The starting design is an antibody Fv directed against a WGR domain-containing protein.

Target: MTSRMIGDFRVRCSVAQEDEQGYRVQIWTRRVGGTAPEKCWTVPGQAPFSSLHEAEQESRQLFQGINGVRFNGEPEFAHASA

Starting design: VH: QITLKESGPTLVKPTQTLTLTCTVSGFSVSDVAVNWIRQPPGKALEWLGVIMISGKKYYNAAFMSRLTITKDNSKNQVVLTMNNMDPVDTATYYCARLDTESSGNILDYWGQGTLVTVSS VL: DIQMTQSPSSLSASVGDRVTITCKASQDVRNDLAWYQQKPGKAPKLLIYDATNRHTGVPDRFSGSGYGTDFTFTISSLQPEDIATYFCQQYYDVPLTFGQGTKLEIK

Predicted structure:
Amino acid sequence: MTSRMIGDFRVRCSVAQEDEQGYRVQIWTRRVGGTAPEKCWTVPGQAPFSSLHEAEQESRQLFQGINGVRFNGEPEFAHASA
Amino acid sequence: QITLKESGPTLVKPTQTLTLTCTVSGFSVSDVAVNWIRQPPGKALEWLGVIMISGKKYYNAAFMSRLTITKDNSKNQVVLTMNNMDPVDTATYYCARLDTESSGNILDYWGQGTLVTVSS
Amino acid sequence: DIQMTQSPSSLSASVGDRVTITCKASQDVRNDLAWYQQKPGKAPKLLIYDATNRHTGVPDRFSGSGYGTDFTFTISSLQPEDIATYFCQQYYDVPLTFGQGTKLEIK
Repeated sequence: MTSRMIGDFRVRCSVAQEDEQGYRVQIWTRRVGGTAPEKCWTVPGQAPFSSLHEAEQESRQLFQGINGVRFNGEPEFAHASA
Repeated sequence: QITLKESGPTLVKPTQTLTLTCTVSGFSVSDVAVNWIRQPPGKALEWLGVIMISGKKYYNAAFMSRLTITKDNSKNQVVLTMNNMDPVDTATYYCARLDTESSGNILDYWGQGTLVTVSS
Repeated sequence: DIQMTQSPSSLSASVGDRVTITCKASQDVRNDLAWYQQKPGKAPKLLIYDATNRHTGVPDRFSGSGYGTDFTFTISSLQPEDIATYFCQQYYDVPLTFGQGTKLEIK
């Protein structure tokens, strides 16, 4: 699992298994300097993946494409197609 | 016992530069972000800006041409500088910190405030 | 900028009454909303964060609800020490913005 700092946030991506729909990519952001919990974000309009491998590949691509984090922790993408 | 305290001049003439200092204790400005907010007499609070632990700053666009927020980690202080003061800038000025227990975006502790009057 | 509009601007109630104050955001702020109490000559004090959570040490009679654009703050049984101005604040996006306040008086 890979994480990096963007502004005041530590950002990471993960893959979560949904009971009925396969795998979904999640983005987690946490403001550094305290005990604040991570916030979870999803990509709007992205359907779940049937394959763990496909979800993990998308997770890595999304992670590389995050170029900012809004004040509230919401990730910003350079090339969001959703 | 988290405390914040604003200090600086209480009377400023039009066109002069205001400098206010927020001195904090019970936490370090290297670990927690500090905001400046003001309240004109009888009016709503206005957020001026914040300096994050990384040093990144966010300013309210209405003030950003005149506004600078800096900090000194060794003194545990955050400084507000506001240029070209005008009588409409008369207000009580507060510093307040962002929380460390939830999202990190909540103004959980405030200073007592200092009234700054701008008049000839 | 996100505008926060409170209702009512003032109200008067008796000890023991249920008091309700509303706050409307000009756009979706999720649950990124706080409620503050401000007594005359004092700094604001945080009561409710994330729309519904009481800050440490805040009595159970204070509560909040809502999500998105419409929020409600309630005092279930008004006490004499609750005389103050109450206001909401969004922290979804900068600039952080505040409601104009509701002045609460005891009859």

All structures and binding effects described here are predicted by computation; none is measured in a laboratory. Binder residues carry H: (heavy chain) or L: (light chain), target residues have no prefix, and numbering is sequential along each chain.

The Fv gathers around target F71, which touches H:M52, H:Y58, H:L98, H:N105, L:V94 and L:L96. In CDR-H2, H:S54 hydrogen-bonds to D8, while CDR-H3 forms hydrogen bonds with R31 and T35. The light chain adds a salt bridge from L:D32 to K39 and a hydrogen bond from L:Y92 to E74. Each mutant is built on, and compared with, the working design, meaning the best one so far.

## Mutant 1: H:M52F + H:I53V

In CDR-H2, H:M52 rests against D8, R31 and F71, and H:I53 against V32. Predicted binding is improved, and both replacements enter the working design. H:F52 keeps R31 and F71, H:V53 meets G33, and D8 gains a salt bridge with H:K56 and a hydrogen bond with H:Y58. A flat ring may suit the arginine and phenylalanine better than flexible methionine does, although neither replacement is tested alone.

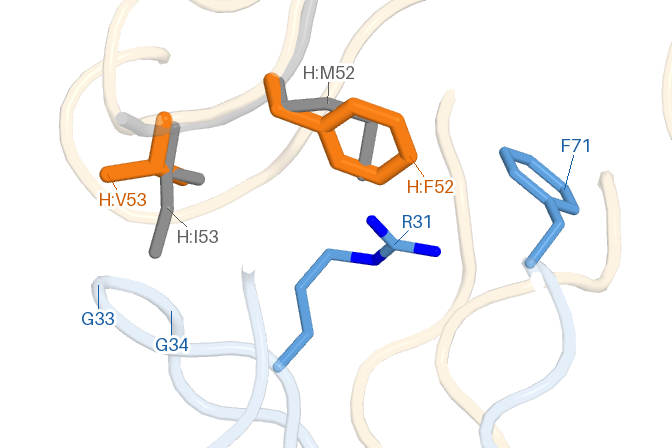
H:M52F + H:I53V near R31, G33, G34 and F71, with the old binder laid onto the new pose (old side chains gray, new ones orange, target residues blue). Throughout, dashed lines are the polar contacts of just the one model drawn; the discussion ignores those that don't recur across predictions.

## Mutant 2: H:S30T + L:Y91K

H:S30 in CDR-H1 grazes G33, and L:Y91 in CDR-L3 lightly touches F71 and N72. The pair reduces predicted binding and is dropped. H:T30 has no lasting contact, while L:K91 lies near target K39. Repulsion between the lysines is a plausible contributor.

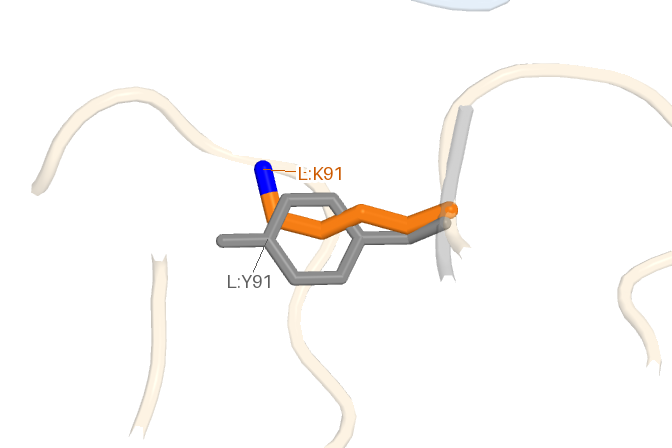
L:Y91K, with no target residue close enough to be drawn.

## Mutant 3: H:L98N + L:Y92N

In the working design, H:L98 of CDR-H3 no longer holds a steady target contact, and L:Y92 of CDR-L3 hydrogen-bonds to R70 while leaning on R70 and N72. With both replaced, predicted binding is improved, and the mutant is carried forward. L:N92 retains the hydrogen bond, H:N98 stays off the target, and H:S103 settles against K39. A small polar group seems sufficient beside R70, but the gain cannot be assigned to either replacement.

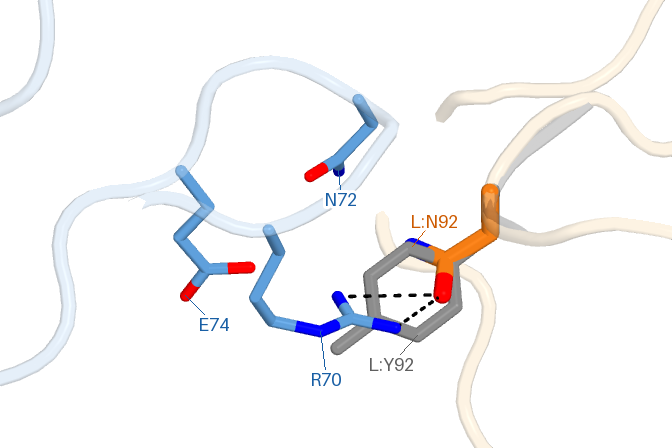
L:Y92N beside target R70, N72 and E74.

## Mutant 4: L:D32A

L:D32 in CDR-L1 forms a salt bridge with K39 and a hydrogen bond with N72. Predicted binding is greatly reduced, so the aspartate stays. Alanine reaches neither partner, and the bond from L:N92 to R70 is also lost. This single replacement suggests that the carboxylate anchors the light chain on a polar part of the target.

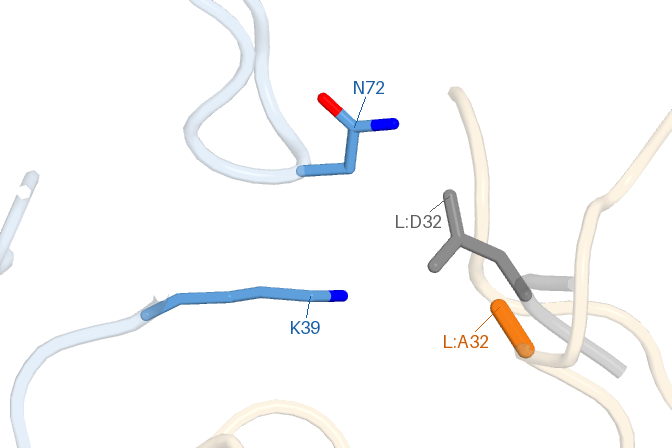
L:D32A beside target K39 and N72.

## Mutant 5: H:L107I

H:L107 lies in CDR-H3 and makes no consistent contact with the target. Isoleucine improves predicted binding and joins the working design. It makes no steady contact either, but H:D31 gains a backbone hydrogen bond with T35 and H:N105 bonds to R31, while the salt bridge from H:K56 to D8 disappears. The effect is presumably indirect, with the β-branched side chain adjusting how the loop sits.

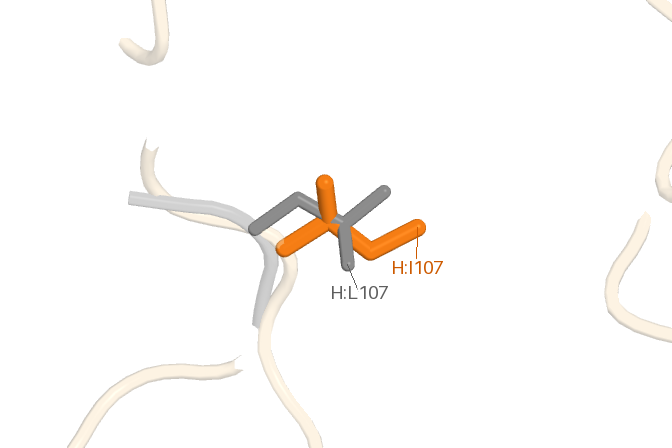
H:L107I, with no target residue near enough to be shown.

## Mutant 6: H:Y58F + L:N92R

H:Y58 in CDR-H2 hydrogen-bonds to D8 and touches F71, and L:N92 hydrogen-bonds to R70. Predicted binding is reduced, and neither replacement is kept. H:F58 still meets F71 but lacks the hydroxyl for D8. L:R92 forms a salt bridge with E74 yet also lies against positively charged R70. The missing hydroxyl, the repulsion or both may outweigh the new pairing.

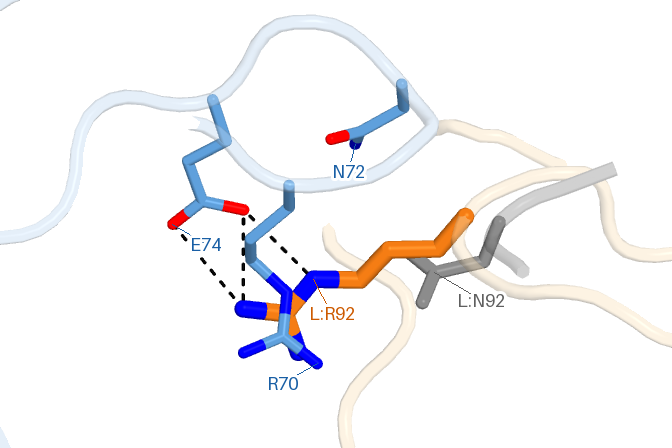
L:N92R among target R70, N72 and E74.

## Mutant 7: H:V53I + H:S103T

H:V53 sits against G33, and H:S103 in CDR-H3 brushes A36 and K39. Together the replacements reduce predicted binding, and the working design stands. H:I53 keeps G33 and H:T103 rests on K39, but H:D31 leaves T35 and H:K56 leaves D8. The added bulk may nudge the heavy-chain loops out of position.

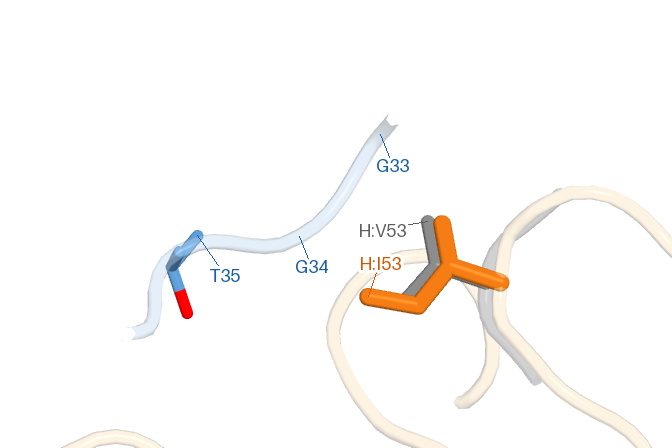
H:V53I along target G33, G34 and T35.

## Mutant 8: H:F52E + L:N92Y

The H:F52 ring contacts R31 and F71, while L:N92 bonds to R70. Predicted binding is sharply reduced, and the mutant is discarded. H:E52 forms a salt bridge with R31 but gives up F71 and approaches negatively charged D8. L:Y92 recovers its earlier contacts. Glutamate in place of the ring is a likely cause, though the return to tyrosine may share the cost.

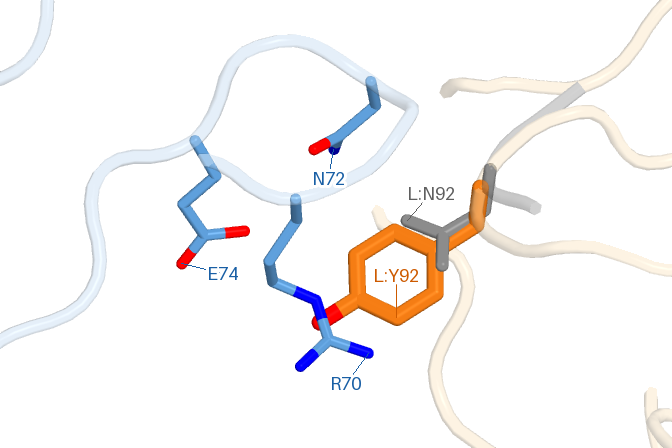
L:N92Y with target R70, N72 and E74.

## Mutant 9: L:D93Y

L:D93 in CDR-L3 has only glancing contact with R70 and F71. Tyrosine greatly reduces predicted binding and is not retained. Its ring lies against R70, while H:D31 loses its bond with T35 and H:K56 its contact with D8. Trading a negative charge near R70 for bulk may disturb the pose, but the local contacts do not explain so large a loss.

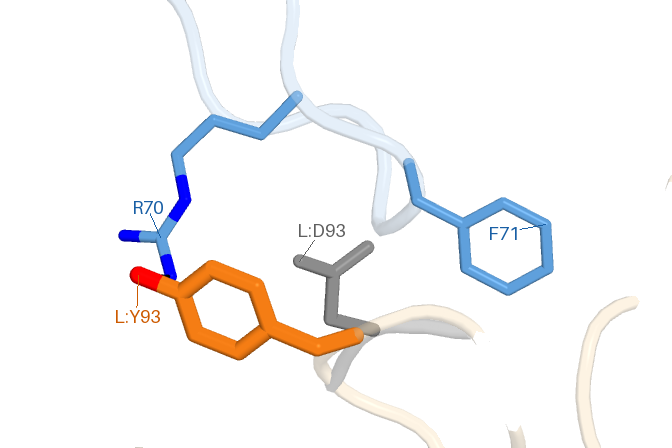
L:D93Y next to target R70 and F71.

## Mutant 10: H:V53A + L:N92P

H:V53 touches G33, and the L:N92 amide bonds to R70. Here predicted binding is reduced, so both residues remain. H:A53 only skims G33 and G34. L:P92 loses the R70 bond, instead contacting N72 and forming a backbone-to-backbone hydrogen bond with it. These gains apparently fail to offset the losses, which include the contact of L:L96 with F71.

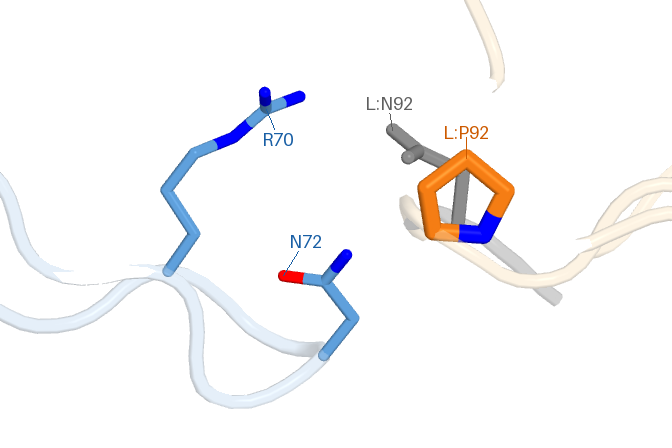
L:N92P near target R70 and N72.

## Mutant 11: H:F52E + L:D93N

H:F52 lies against R31 and F71, with L:D93 at the fringe of R70 and F71. The outcome is a large reduction in predicted binding, and the pair is set aside. H:E52 again pairs with R31 and loses F71, while L:N93 remains peripheral. Both glutamate mutants suggest that a salt bridge cannot substitute for the ring, although neither isolates that replacement.

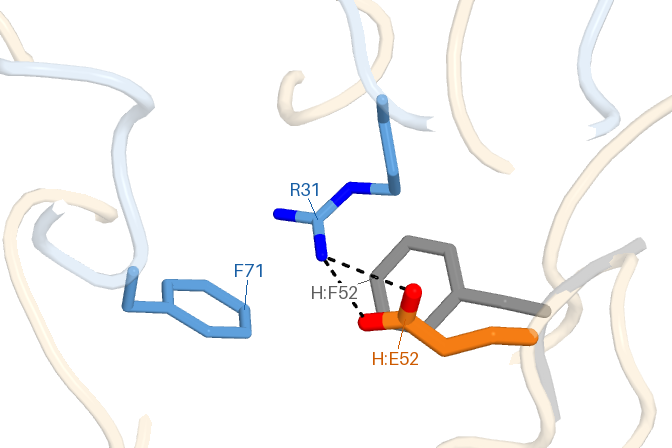
H:F52E beside target R31 and F71.

## Mutant 12: H:Y58F + H:G104S

H:Y58 spans D8 and F71, and H:G104 in CDR-H3 just reaches A36. Predicted binding is reduced, leaving the working design as it is. H:S104 gains a hydrogen bond to K39, but H:F58 cannot bond to D8, and H:D31 parts from T35. As in mutant 6, the missing hydroxyl may matter, and so may the lost flexibility of glycine.

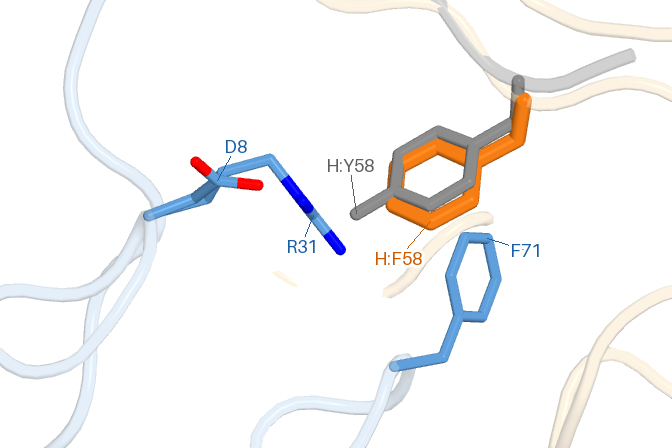
H:Y58F with target D8, R31 and F71.

## Mutant 13: L:R30F + L:N31D

In CDR-L1, L:R30 forms a salt bridge with E74 while lying near the like charge of R70, and L:N31 grazes K39. Replacing them reduces predicted binding, and neither change is adopted. L:F30 merely rests against E74, and L:D31 finds no steady partner. The salt bridge may be worth more than relief from the repulsion.

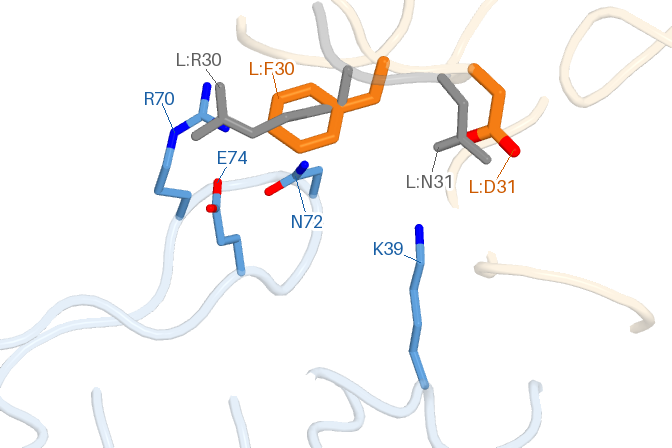
L:R30F + L:N31D near target K39, R70, N72 and E74.

## Mutant 14: L:D93K

L:D93 sits at the margin of R70 and F71. With lysine there, predicted binding is reduced, and aspartate is retained. L:K93 only brushes F71. Together with the tyrosine and asparagine mutants, this suggests that a negative charge near R70 helps even without a steady salt bridge. Charge alone cannot explain why tyrosine costs more.

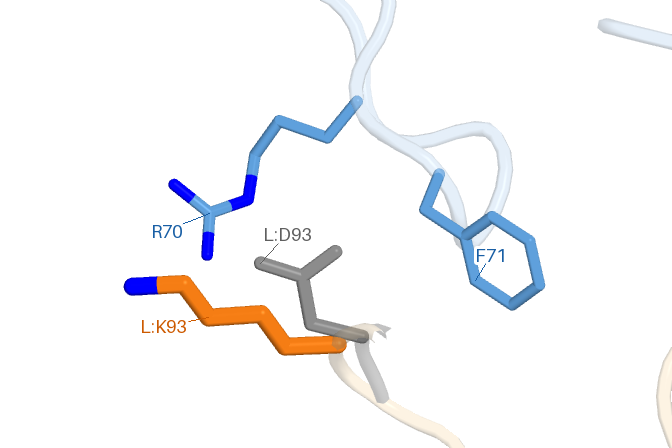
L:D93K next to target R70 and F71.

## Mutant 15: H:S54G + H:Y58R

H:S54 makes faint contact with V32, and H:Y58 engages D8 and F71. The mutant shows reduced predicted binding and is dropped. H:G54 has no stable contact, and H:R58 hardly reaches F71 and does not pair with D8, which forms a salt bridge with H:K56 instead. Losing the tyrosine's ring and hydroxyl probably contributes, although glycine could also loosen the loop.

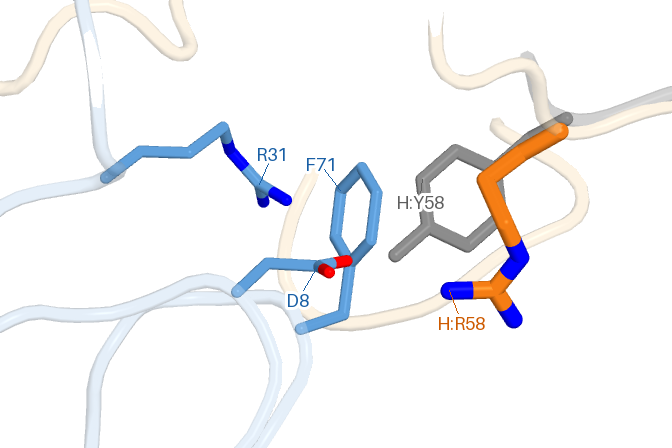
H:Y58R with target D8, R31 and F71.

## Mutant 16: H:F52W

H:F52 nestles against R31 and F71. Predicted binding is strongly reduced with tryptophan, so phenylalanine stays. H:W52 touches the same residues, while H:D31 loses its bond with T35 and H:K56 gains a salt bridge with D8. These contacts do not account for the size of the loss; the larger ring may simply fit the space poorly.

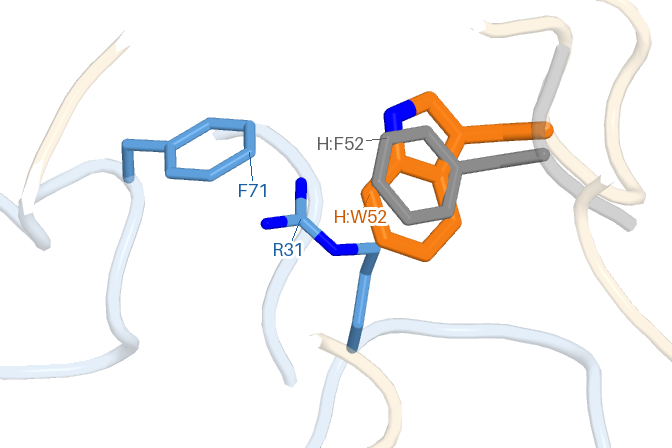
H:F52W against target R31 and F71.

## Mutant 17: H:N105G + L:V94L

H:N105 in CDR-H3 hydrogen-bonds to R31, and L:V94 in CDR-L3 contacts F71. The combination greatly reduces predicted binding and is rejected. H:G105 loses the R31 bond and only grazes F71. L:L94 still touches F71, but H:F52 no longer does. Removing the amide, crowding F71 or both could unsettle the center of the interface.

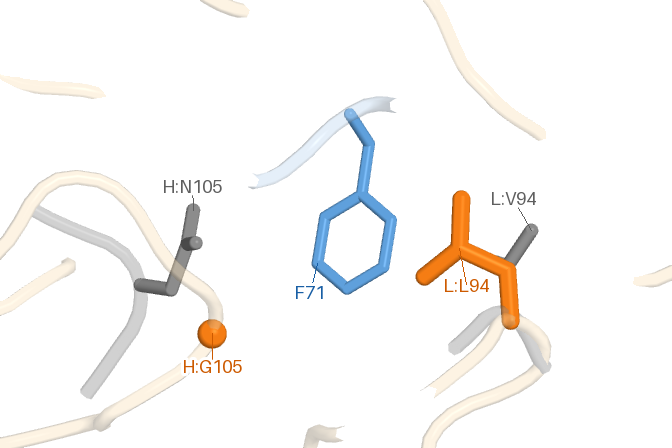
H:N105G + L:V94L around target F71, with the old binder laid onto the new pose.

## Mutant 18: H:K56R

H:K56 in CDR-H2 lies against D8. Predicted binding is essentially unchanged, and the working design keeps lysine. H:R56 preserves the contact and adds a salt bridge with D8. Either positive side chain seems acceptable, perhaps because the cost of shedding water offsets the new pairing.

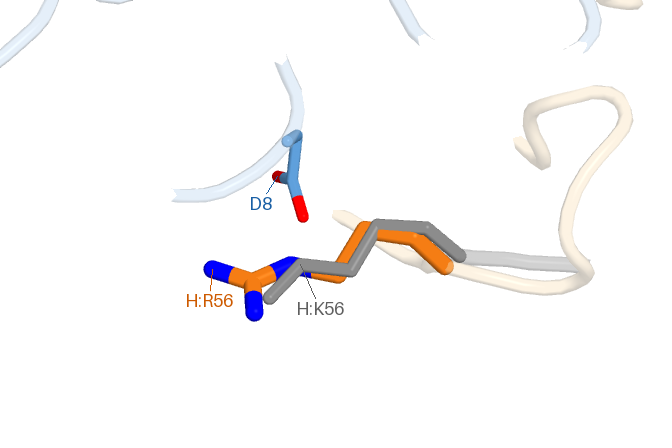
H:K56R beside target D8.

## The final design and what the target favors

The best design overall is mutant 5, which carries H:M52F + H:I53V + H:L98N + H:L107I + L:Y92N. Its predicted binding is greatly improved over the start, and its interface is modelled with confidence.

Final design: VH: QITLKESGPTLVKPTQTLTLTCTVSGFSVSDVAVNWIRQPPGKALEWLGVIFVSGKKYYNAAFMSRLTITKDNSKNQVVLTMNNMDPVDTATYYCARNDTESSGNIIDYWGQGTLVTVSS VL: DIQMTQSPSSLSASVGDRVTITCKASQDVRNDLAWYQQKPGKAPKLLIYDATNRHTGVPDRFSGSGYGTDFTFTISSLQPEDIATYFCQQYNDVPLTFGQGTKLEIK

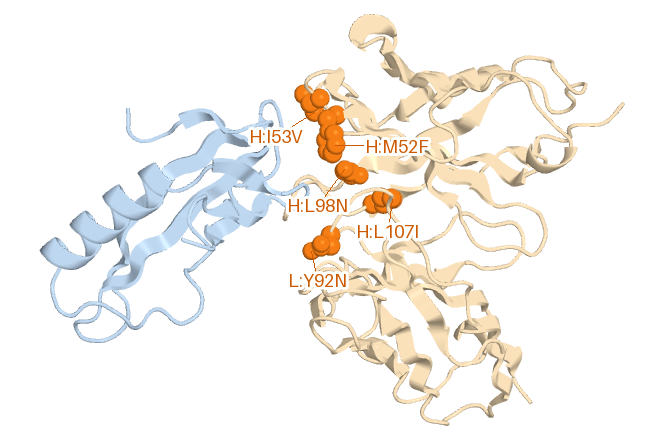
The whole final complex, with the target pale blue, the binder pale orange and side chains that differ from the start as orange spheres.

The predictions favor a closely fitted hydrophobic cluster around target F71, built from H:F52, H:Y58, L:V94 and L:L96. Phenylalanine is preferred at H:52, where it also meets R31. Tyrosine appears to suit H:58 because its hydroxyl reaches D8, and valine to suit H:53 against G33, though both inferences rest on paired replacements.

Around this cluster, the predictions favor complementary polar groups, most clearly aspartate at L:32 for K39 and N72, and aspartate at L:93 near R70. The best design also places asparagines at H:105 for R31 and L:92 for R70, and arginine at L:30 for E74. Lysine or arginine serves at H:56 beside D8. Away from the contact surface, isoleucine is favored at H:107, possibly because it helps H:D31 meet T35.

The predictions argue against tryptophan or glutamate at H:52, against removing the acids at L:32 and L:93, and more tentatively against adding positive charge near K39 or R70. A new salt bridge or hydrogen bond is not by itself enough to improve predicted binding, especially when it comes at the expense of the fit around F71.